User: The target is sporulation protein YqfC from Clostridium: MVKKSSVKEKVTEKLSLPKDIVLNMPNIKILGDKEVLIENHGGIIEYTADVVKLKSSLGEILIKGEGFQIKDISEDDIYILGKIDSLGFIK

The starting nanobody, numbered sequentially: QVQLQESGGGLVQPGGSLRLSCAASGSISGFDLVGWYRQPPGKQREWVATIRRDGGTVYADSVKGRFAISRDNAKNTVYLQMNDLKPEDTAVYYCNANSMDRESWGQGTQVTVSS

Predicted structure:
């Protein structure tokens, strides 16, 4: 029971591209302005209740908003709930 | 409802080490995520490290290679080993236990890194 797929892991598998492409690019799924799932990121630079900053192969990913809570997290993936004001790549 | 209590904070010189403990009043193995946050002086609380129910660990980039999170389910305790401490690690450290339907926070323990 301990080692089983989360809902987020199952969603990741259903949306997979060829593995060599997926391993090189972040995959971002947003549901409305309340949920964001980021896969294949390169590390978590900053996480607070209103800022999430991640490394990626495409540059830093910056998410701004309010009330962010981590609902799942792994080495390469993060699932966040909260109000999303903006999401973008920094150079 | 689980109550969390941190301990092990204190004053340490740069380059030093501390081990934080988080004791839970009940079973901690039922939470999906257990981890540590910290609030530096004058800043918002920020995530530091998480240990998942399956034992996987994840760290904020700023602490990777220096901090290690672990848990002892029999003692309902989570640990944060902090090595090579730097002044920017100065903060109140909070233990957090989280699942889809509930979240618990500790009261915090002060860590000060100063020469």
């Amino acid at each position: 029971m301990v080692k089983k797929s989360s809902v987020k892991e199952k969603v990741t598998e259903k949306l997979s591209l060829p593995k060599d492409i997926v391993l090189n690019m972040p995959n971002i799924k947003i549901l409305g302005d309340k949920e964001v799932l980021i896969e294949n990121h390169g590390g978590i630079i900053e996480y607070t209740a209103d800022v999430v900053k991640l490394k990626s192969s495409l540059g830093e990913i910056l998410i701004k908003g309010e009330g962010f809570q981590i609902k799942d997290i792994s080495e390469d993936d993060i699932y966040i709930l909260g109000k999303i004001d903006s999401l973008g790549f920094i150079k | 409802q689980v109550q969390l209590q941190e301990s092990g904070g204190g004053l340490v010189q740069p380059g030093g080490s501390l081990r934080l403990s988080c004791a839970a009043s009940g079973s901690i193995s039922g939470f999906d995520l257990v981890g540590w946050y910290r609030q530096p002086p004058g800043k918002q609380r920020e995530w530091v490290a998480t240990i998942r129910r399956d034992g996987g660990t994840v760290y904020a980039d700023s602490v990777k290679g220096r901090f290690a999170i672990s848990r002892d389910n029999a003692k309902n305790t989570v640990y944060l080993q902090m090595n090579d401490l730097k002044p920017e690690d100065t903060a109140v450290y909070y233990c957090n236990a989280n699942s889809m339907d509930r979240e618990s926070w500790g009261q915090g323990t002060q860590v000060t890194v100063s020469s």

Model: All structures and binding changes here are predictions, not measurements.

User: The first candidate is N98G+S99G, in the binder's CDR3. N98 hydrogen-bonds to target K71, which S99 only grazes. Help, hindrance or neither?

Model: A predicted help, making it the incumbent. G98 has no lasting contact, G99 still grazes K71, and binder L33 loses its contact with K71. Lost contacts don't explain a gain, though glycine may let the loop settle more comfortably.

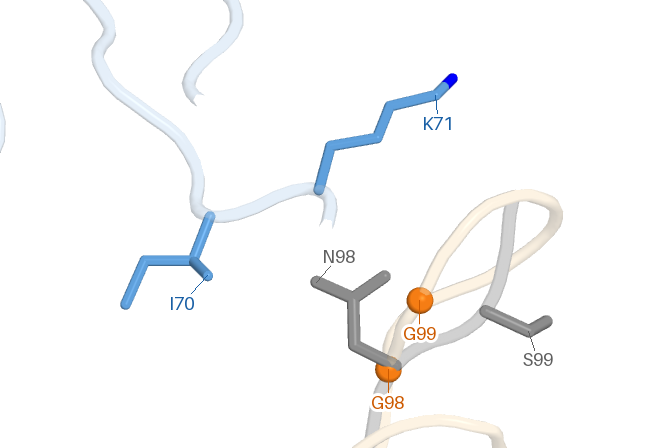
N98G+S99G near target I70 and K71, with old side chains gray, new ones orange and target residues blue. In every panel, a dashed line is a polar contact in that particular model; only those that persist from model to model count as bonds in the text.

User: Is G98N, restoring asparagine where glycine makes no contact, neutral?

Model: Yes, neutral in prediction, so the incumbent stays. N98 hydrogen-bonds to the backbone of target I70, while binder M100 leaves K71. This suggests the earlier gain came mainly from S99G.

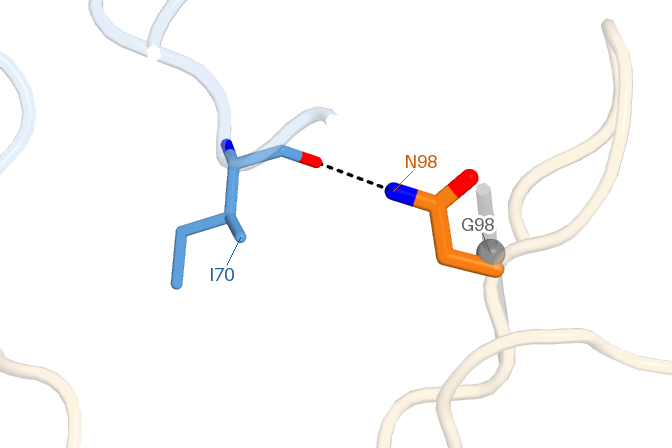
G98N beside target I70.

User: Judge R52Y+G55N+G99A. In CDR2, R52 rests against target S74 and G55 is free; G99 brushes target K71. Does binding drop?

Model: Yes, predicted binding drops sharply, and no reliable pose emerges. Tyrosine cannot form the salt bridge R52 makes with target D72 in the starting design, but either glycine swap could also matter.

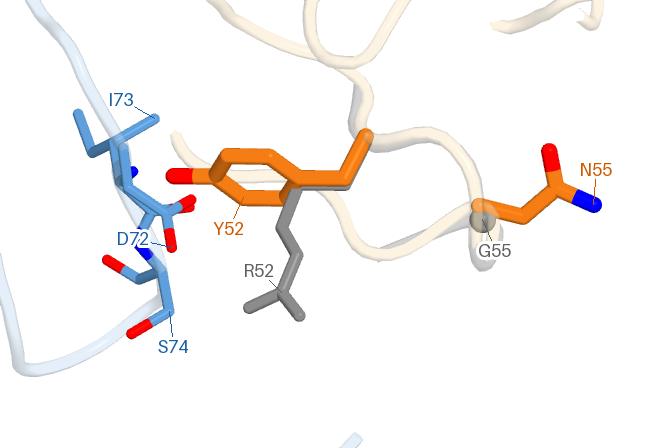
R52Y and G55N overlaid on the incumbent's pose, near target D72, I73 and S74.

User: CDR3's M100 lies against target K71. Is M100N a poorer binder than the incumbent?

Model: No, it is predicted to bind better and takes over. N100 has no stable contact, and binder R52 comes off target S74. The contacts leave this unexplained; perhaps a small polar residue suits this spot better than a greasy one.

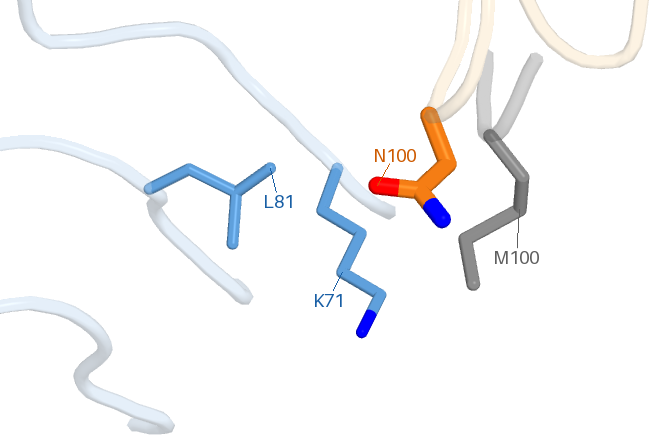
M100N near target K71 and L81.

User: What's the outcome of G56R+V58A+N100G? CDR2's V58 sits on target I73, S74 and E75; the other two make no steady contact.

Model: A large predicted reduction, with the docking left uncertain. Alanine probably covers I73 less well, though the three swaps can't be separated.

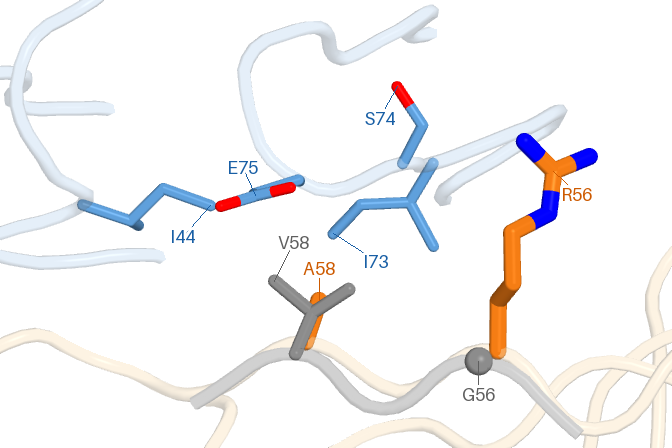
V58A and G56R near target I44, I73, S74 and E75.

User: R52 salt-bridges to target D72 and hydrogen-bonds to the I73 backbone, while N100 is free. If the incumbent acquires R52K+N100F, which way does binding move?

Model: Far downward, most likely, with no dependable pose. Lysine keeps the charge but may not make both bonds as arginine's branched tip does. The bulky F100 could equally be responsible.

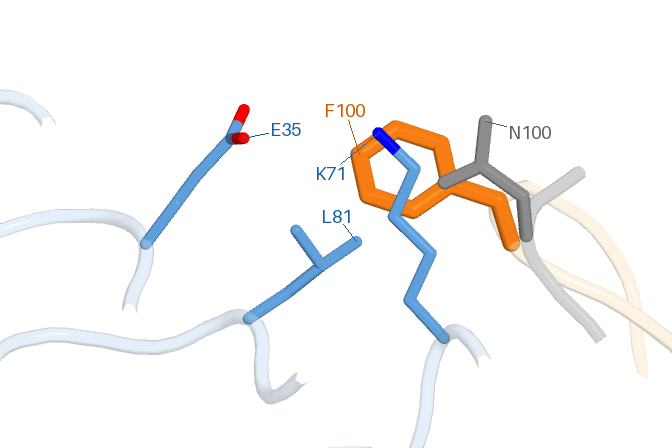
N100F overlaid on the incumbent's pose, near target E35, K71 and L81.

User: What's your verdict on V58W alone, replacing the valine on target I73, S74 and E75?

Model: A major hindrance, by prediction; the binder finds no convincing placement. Tryptophan is hydrophobic too, so the likely trouble is bulk in a space that fits valine.

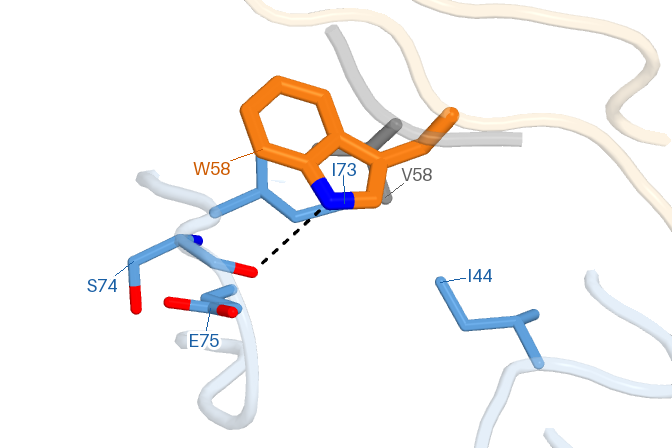
V58W near target I44, I73, S74 and E75.

User: Is T50M+V58D+N100D neutral? CDR2's T50 and V58 both touch target I73, V58 also meets S74 and E75, and N100 is free.

Model: No, it's predicted to be highly detrimental, and the pose is unresolved. Aspartate at 58 would put a negative charge against hydrophobic I73 and near acidic E75, a plausible cause among the three.

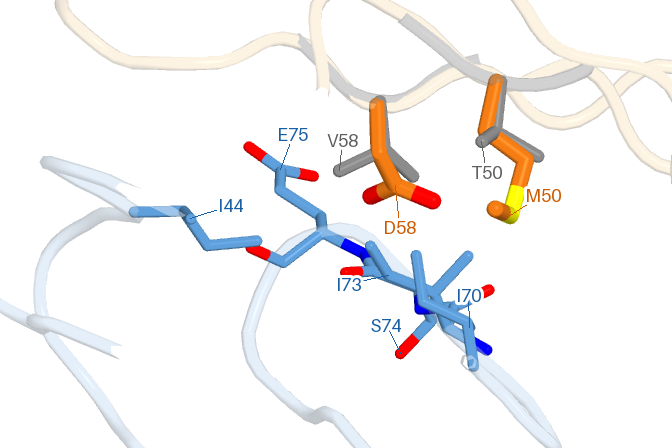
V58D and T50M overlaid on the incumbent's pose, near target I44, I70, I73, S74 and E75.

User: Judge L33I+E103D. CDR1's L33 nestles against target I70, D72 and I73, and CDR3's E103 skims target Q69. Does binding drop?

Model: Yes, it drops in the model. I33 keeps only I70, and D103 loses Q69. Binder R52 regains S74, but framework D61 loses packing against target G43, I44 and K55. Isoleucine's earlier branch and aspartate's shorter reach may both loosen the fit.

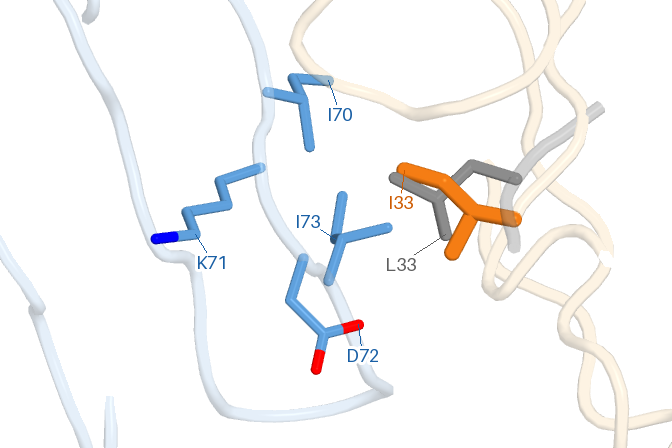
L33I near target I70, K71, D72 and I73.

User: Neither CDR1's G30 nor N100 holds on to the target. Is G30S+N100W a poorer binder?

Model: Yes, poorer as modelled. W100 leans on target K71 and Y79, and binder G99 gains a backbone hydrogen bond to K71, but framework Q44 loses packing on target T48. S30 stays free. The new contacts may come at the cost of fit elsewhere, though either swap could be the cause.

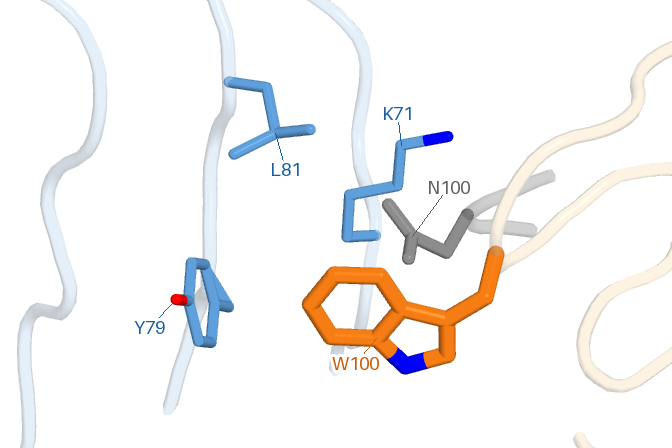
N100W near target K71, Y79 and L81.

User: What comes of R52P+V58I? R52 bonds to target D72 and the I73 backbone, and V58 covers I73 through E75.

Model: A steep predicted reduction, without a trustworthy pose. Proline can make neither of arginine's bonds and may distort CDR2, so this says little about isoleucine at 58.

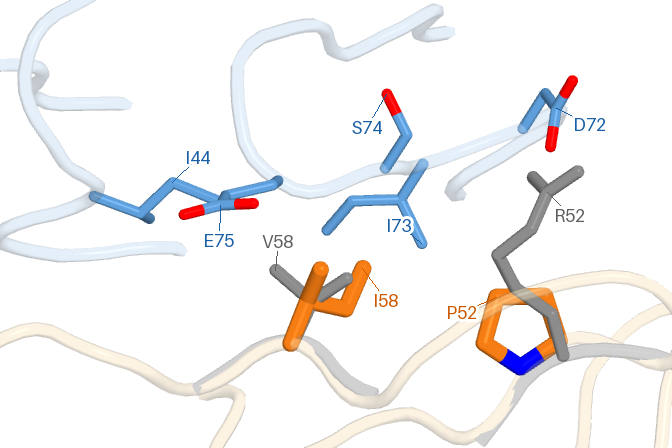
V58I and R52P overlaid on the incumbent's pose, near target I44, D72, I73, S74 and E75.

User: Suppose the incumbent acquires L33R, replacing the leucine on target I70, D72 and I73. Where does binding go?

Model: Sharply downward, most likely, with no clear docking. Although acidic D72 is nearby, a long charged side chain probably sits badly against two isoleucines.

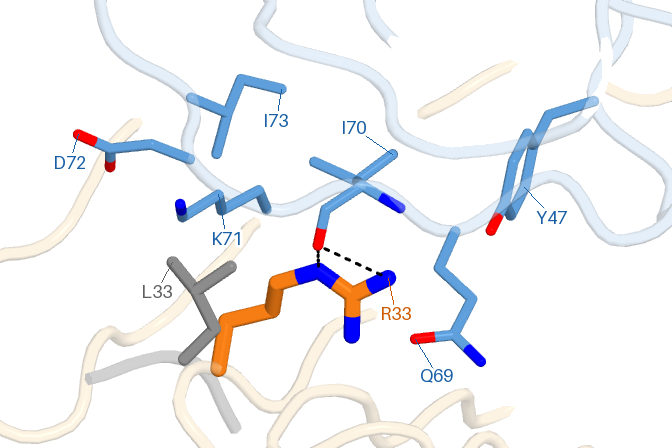
L33R near target Y47, Q69, I70, K71, D72 and I73.

User: And L33Q, changing that same contact: help, hindrance or neither?

Model: A severe predicted hindrance, again with no settled pose. Glutamine is uncharged, so the site seems to want hydrophobicity and, judging by the isoleucine candidate, perhaps leucine's shape.

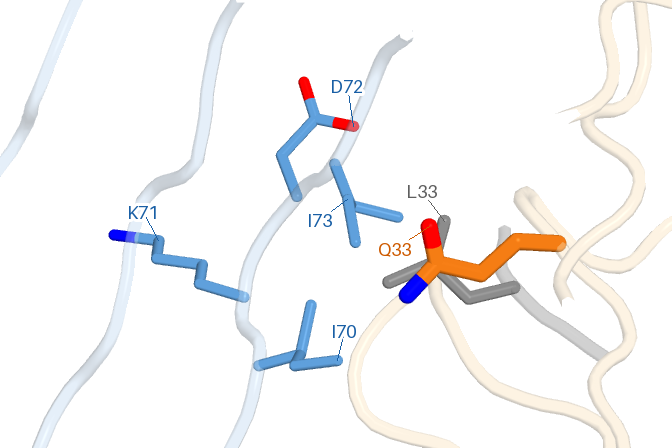
L33Q near target I70, K71, D72 and I73.

User: E103 only brushes target Q69. Is E103Q neutral?

Model: No, it's strongly detrimental in prediction, and the placement becomes unreliable. So faint a contact doesn't explain that. The negative charge may matter, perhaps for CDR3's shape.

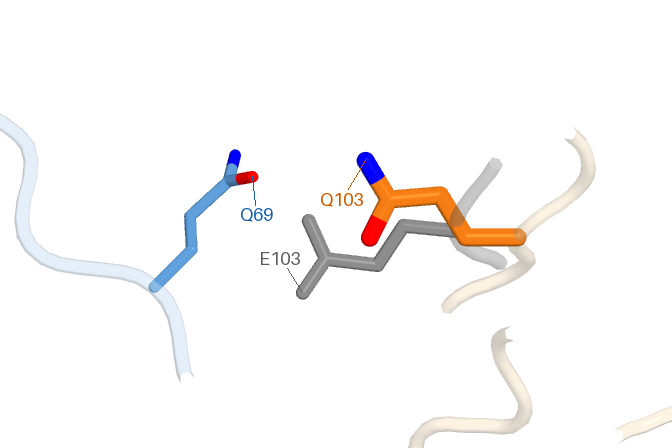
E103Q overlaid on the incumbent's pose, beside target Q69.

User: Judge T50Y+G98N+G99T. T50 touches target I73, G98 is free, and G99 grazes target K71. Does binding drop?

Model: No, predicted binding climbs, and this becomes the incumbent. Y50 spans target I70 and I73, while binder L33 gives up I70. N98 hydrogen-bonds to the I70 backbone, and T99 is free. An aromatic ring covering both isoleucines is a plausible reason, but no candidate isolates it.

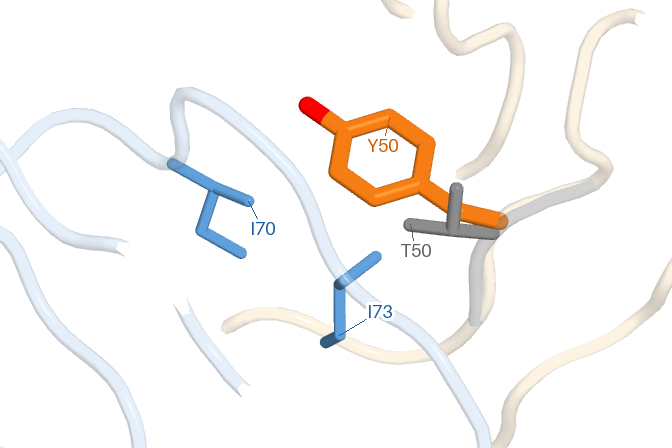
T50Y beside target I70 and I73.

User: Is R52E+N98T+N100M poorer than this incumbent? R52 bonds to target D72 and the I73 backbone, N98 bonds to the I70 backbone, and N100 now skims K71.

Model: Yes, far poorer by prediction, with no credible pose. Glutamate would likely repel D72, though N98's bond is also at risk and methionine at 100 already fared worse than asparagine.

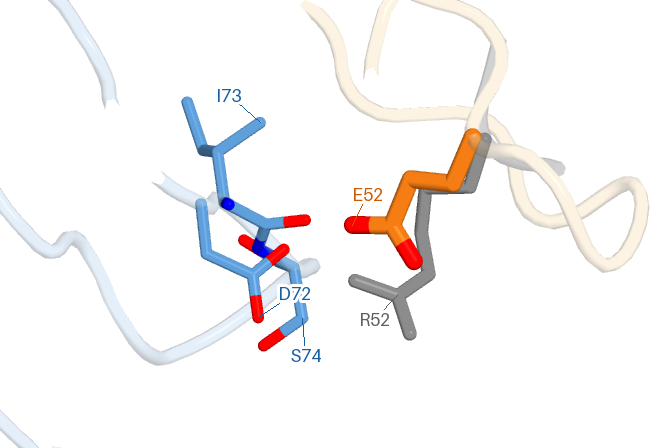
R52E overlaid on the incumbent's pose, near target D72, I73 and S74.

User: What's the outcome of L33I+Y50R+N100S? L33 touches target I73, Y50 covers I70 and I73, and N100 brushes K71.

Model: A large predicted reduction, and the complex is poorly defined. Arginine would bring charge onto the hydrophobic patch, and L33I appeared in another losing candidate, but the blame can't be divided.

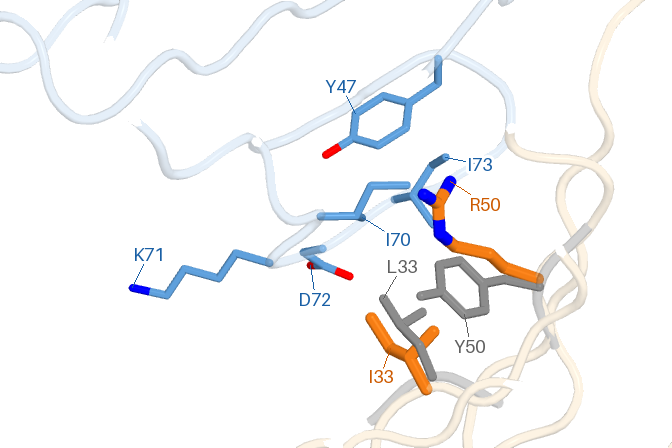
L33I and Y50R overlaid on the incumbent's pose, near target Y47, I70, K71, D72 and I73.

User: Which design comes out best overall?

Model: The incumbent, which differs from the start by T50Y+S99T+M100N. It is predicted to bind far better than the start, with moderate confidence in the interface.

Its sequence: QVQLQESGGGLVQPGGSLRLSCAASGSISGFDLVGWYRQPPGKQREWVAYIRRDGGTVYADSVKGRFAISRDNAKNTVYLQMNDLKPEDTAVYYCNANTNDRESWGQGTQVTVSS

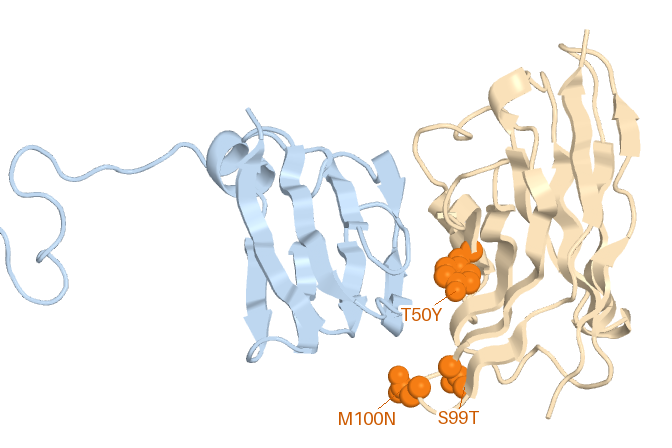
The final complex, with the target pale blue, the binder pale orange and side chains changed from the start as orange spheres.

User: What does this target want from a binder?

Model: The predictions favor hydrophobic cover for target I70 and I73, supplied by binder L33, W47, Y50 and a compact V58. Beside that patch, they favor arginine at 52, pairing with target D72 and the I73 backbone.

The framework, never varied here, carries much of the rest. Binder W47 packs against target I44 and Y47 and shares a backbone hydrogen bond with Y47. Binder D61 bonds to the I44 backbone and salt-bridges to K55, and binder Q44 hydrogen-bonds to target D50.

In CDR3, the predictions favor glutamate at 103 and asparagine over methionine at 100, while 98 accepts glycine or asparagine. They argue against polar or charged residues at 33, bulk at 58 and removing the charge at 103. Less directly, since those swaps came in groups, they argue against replacing R52, charge at 50 or 58, and large aromatics at 100.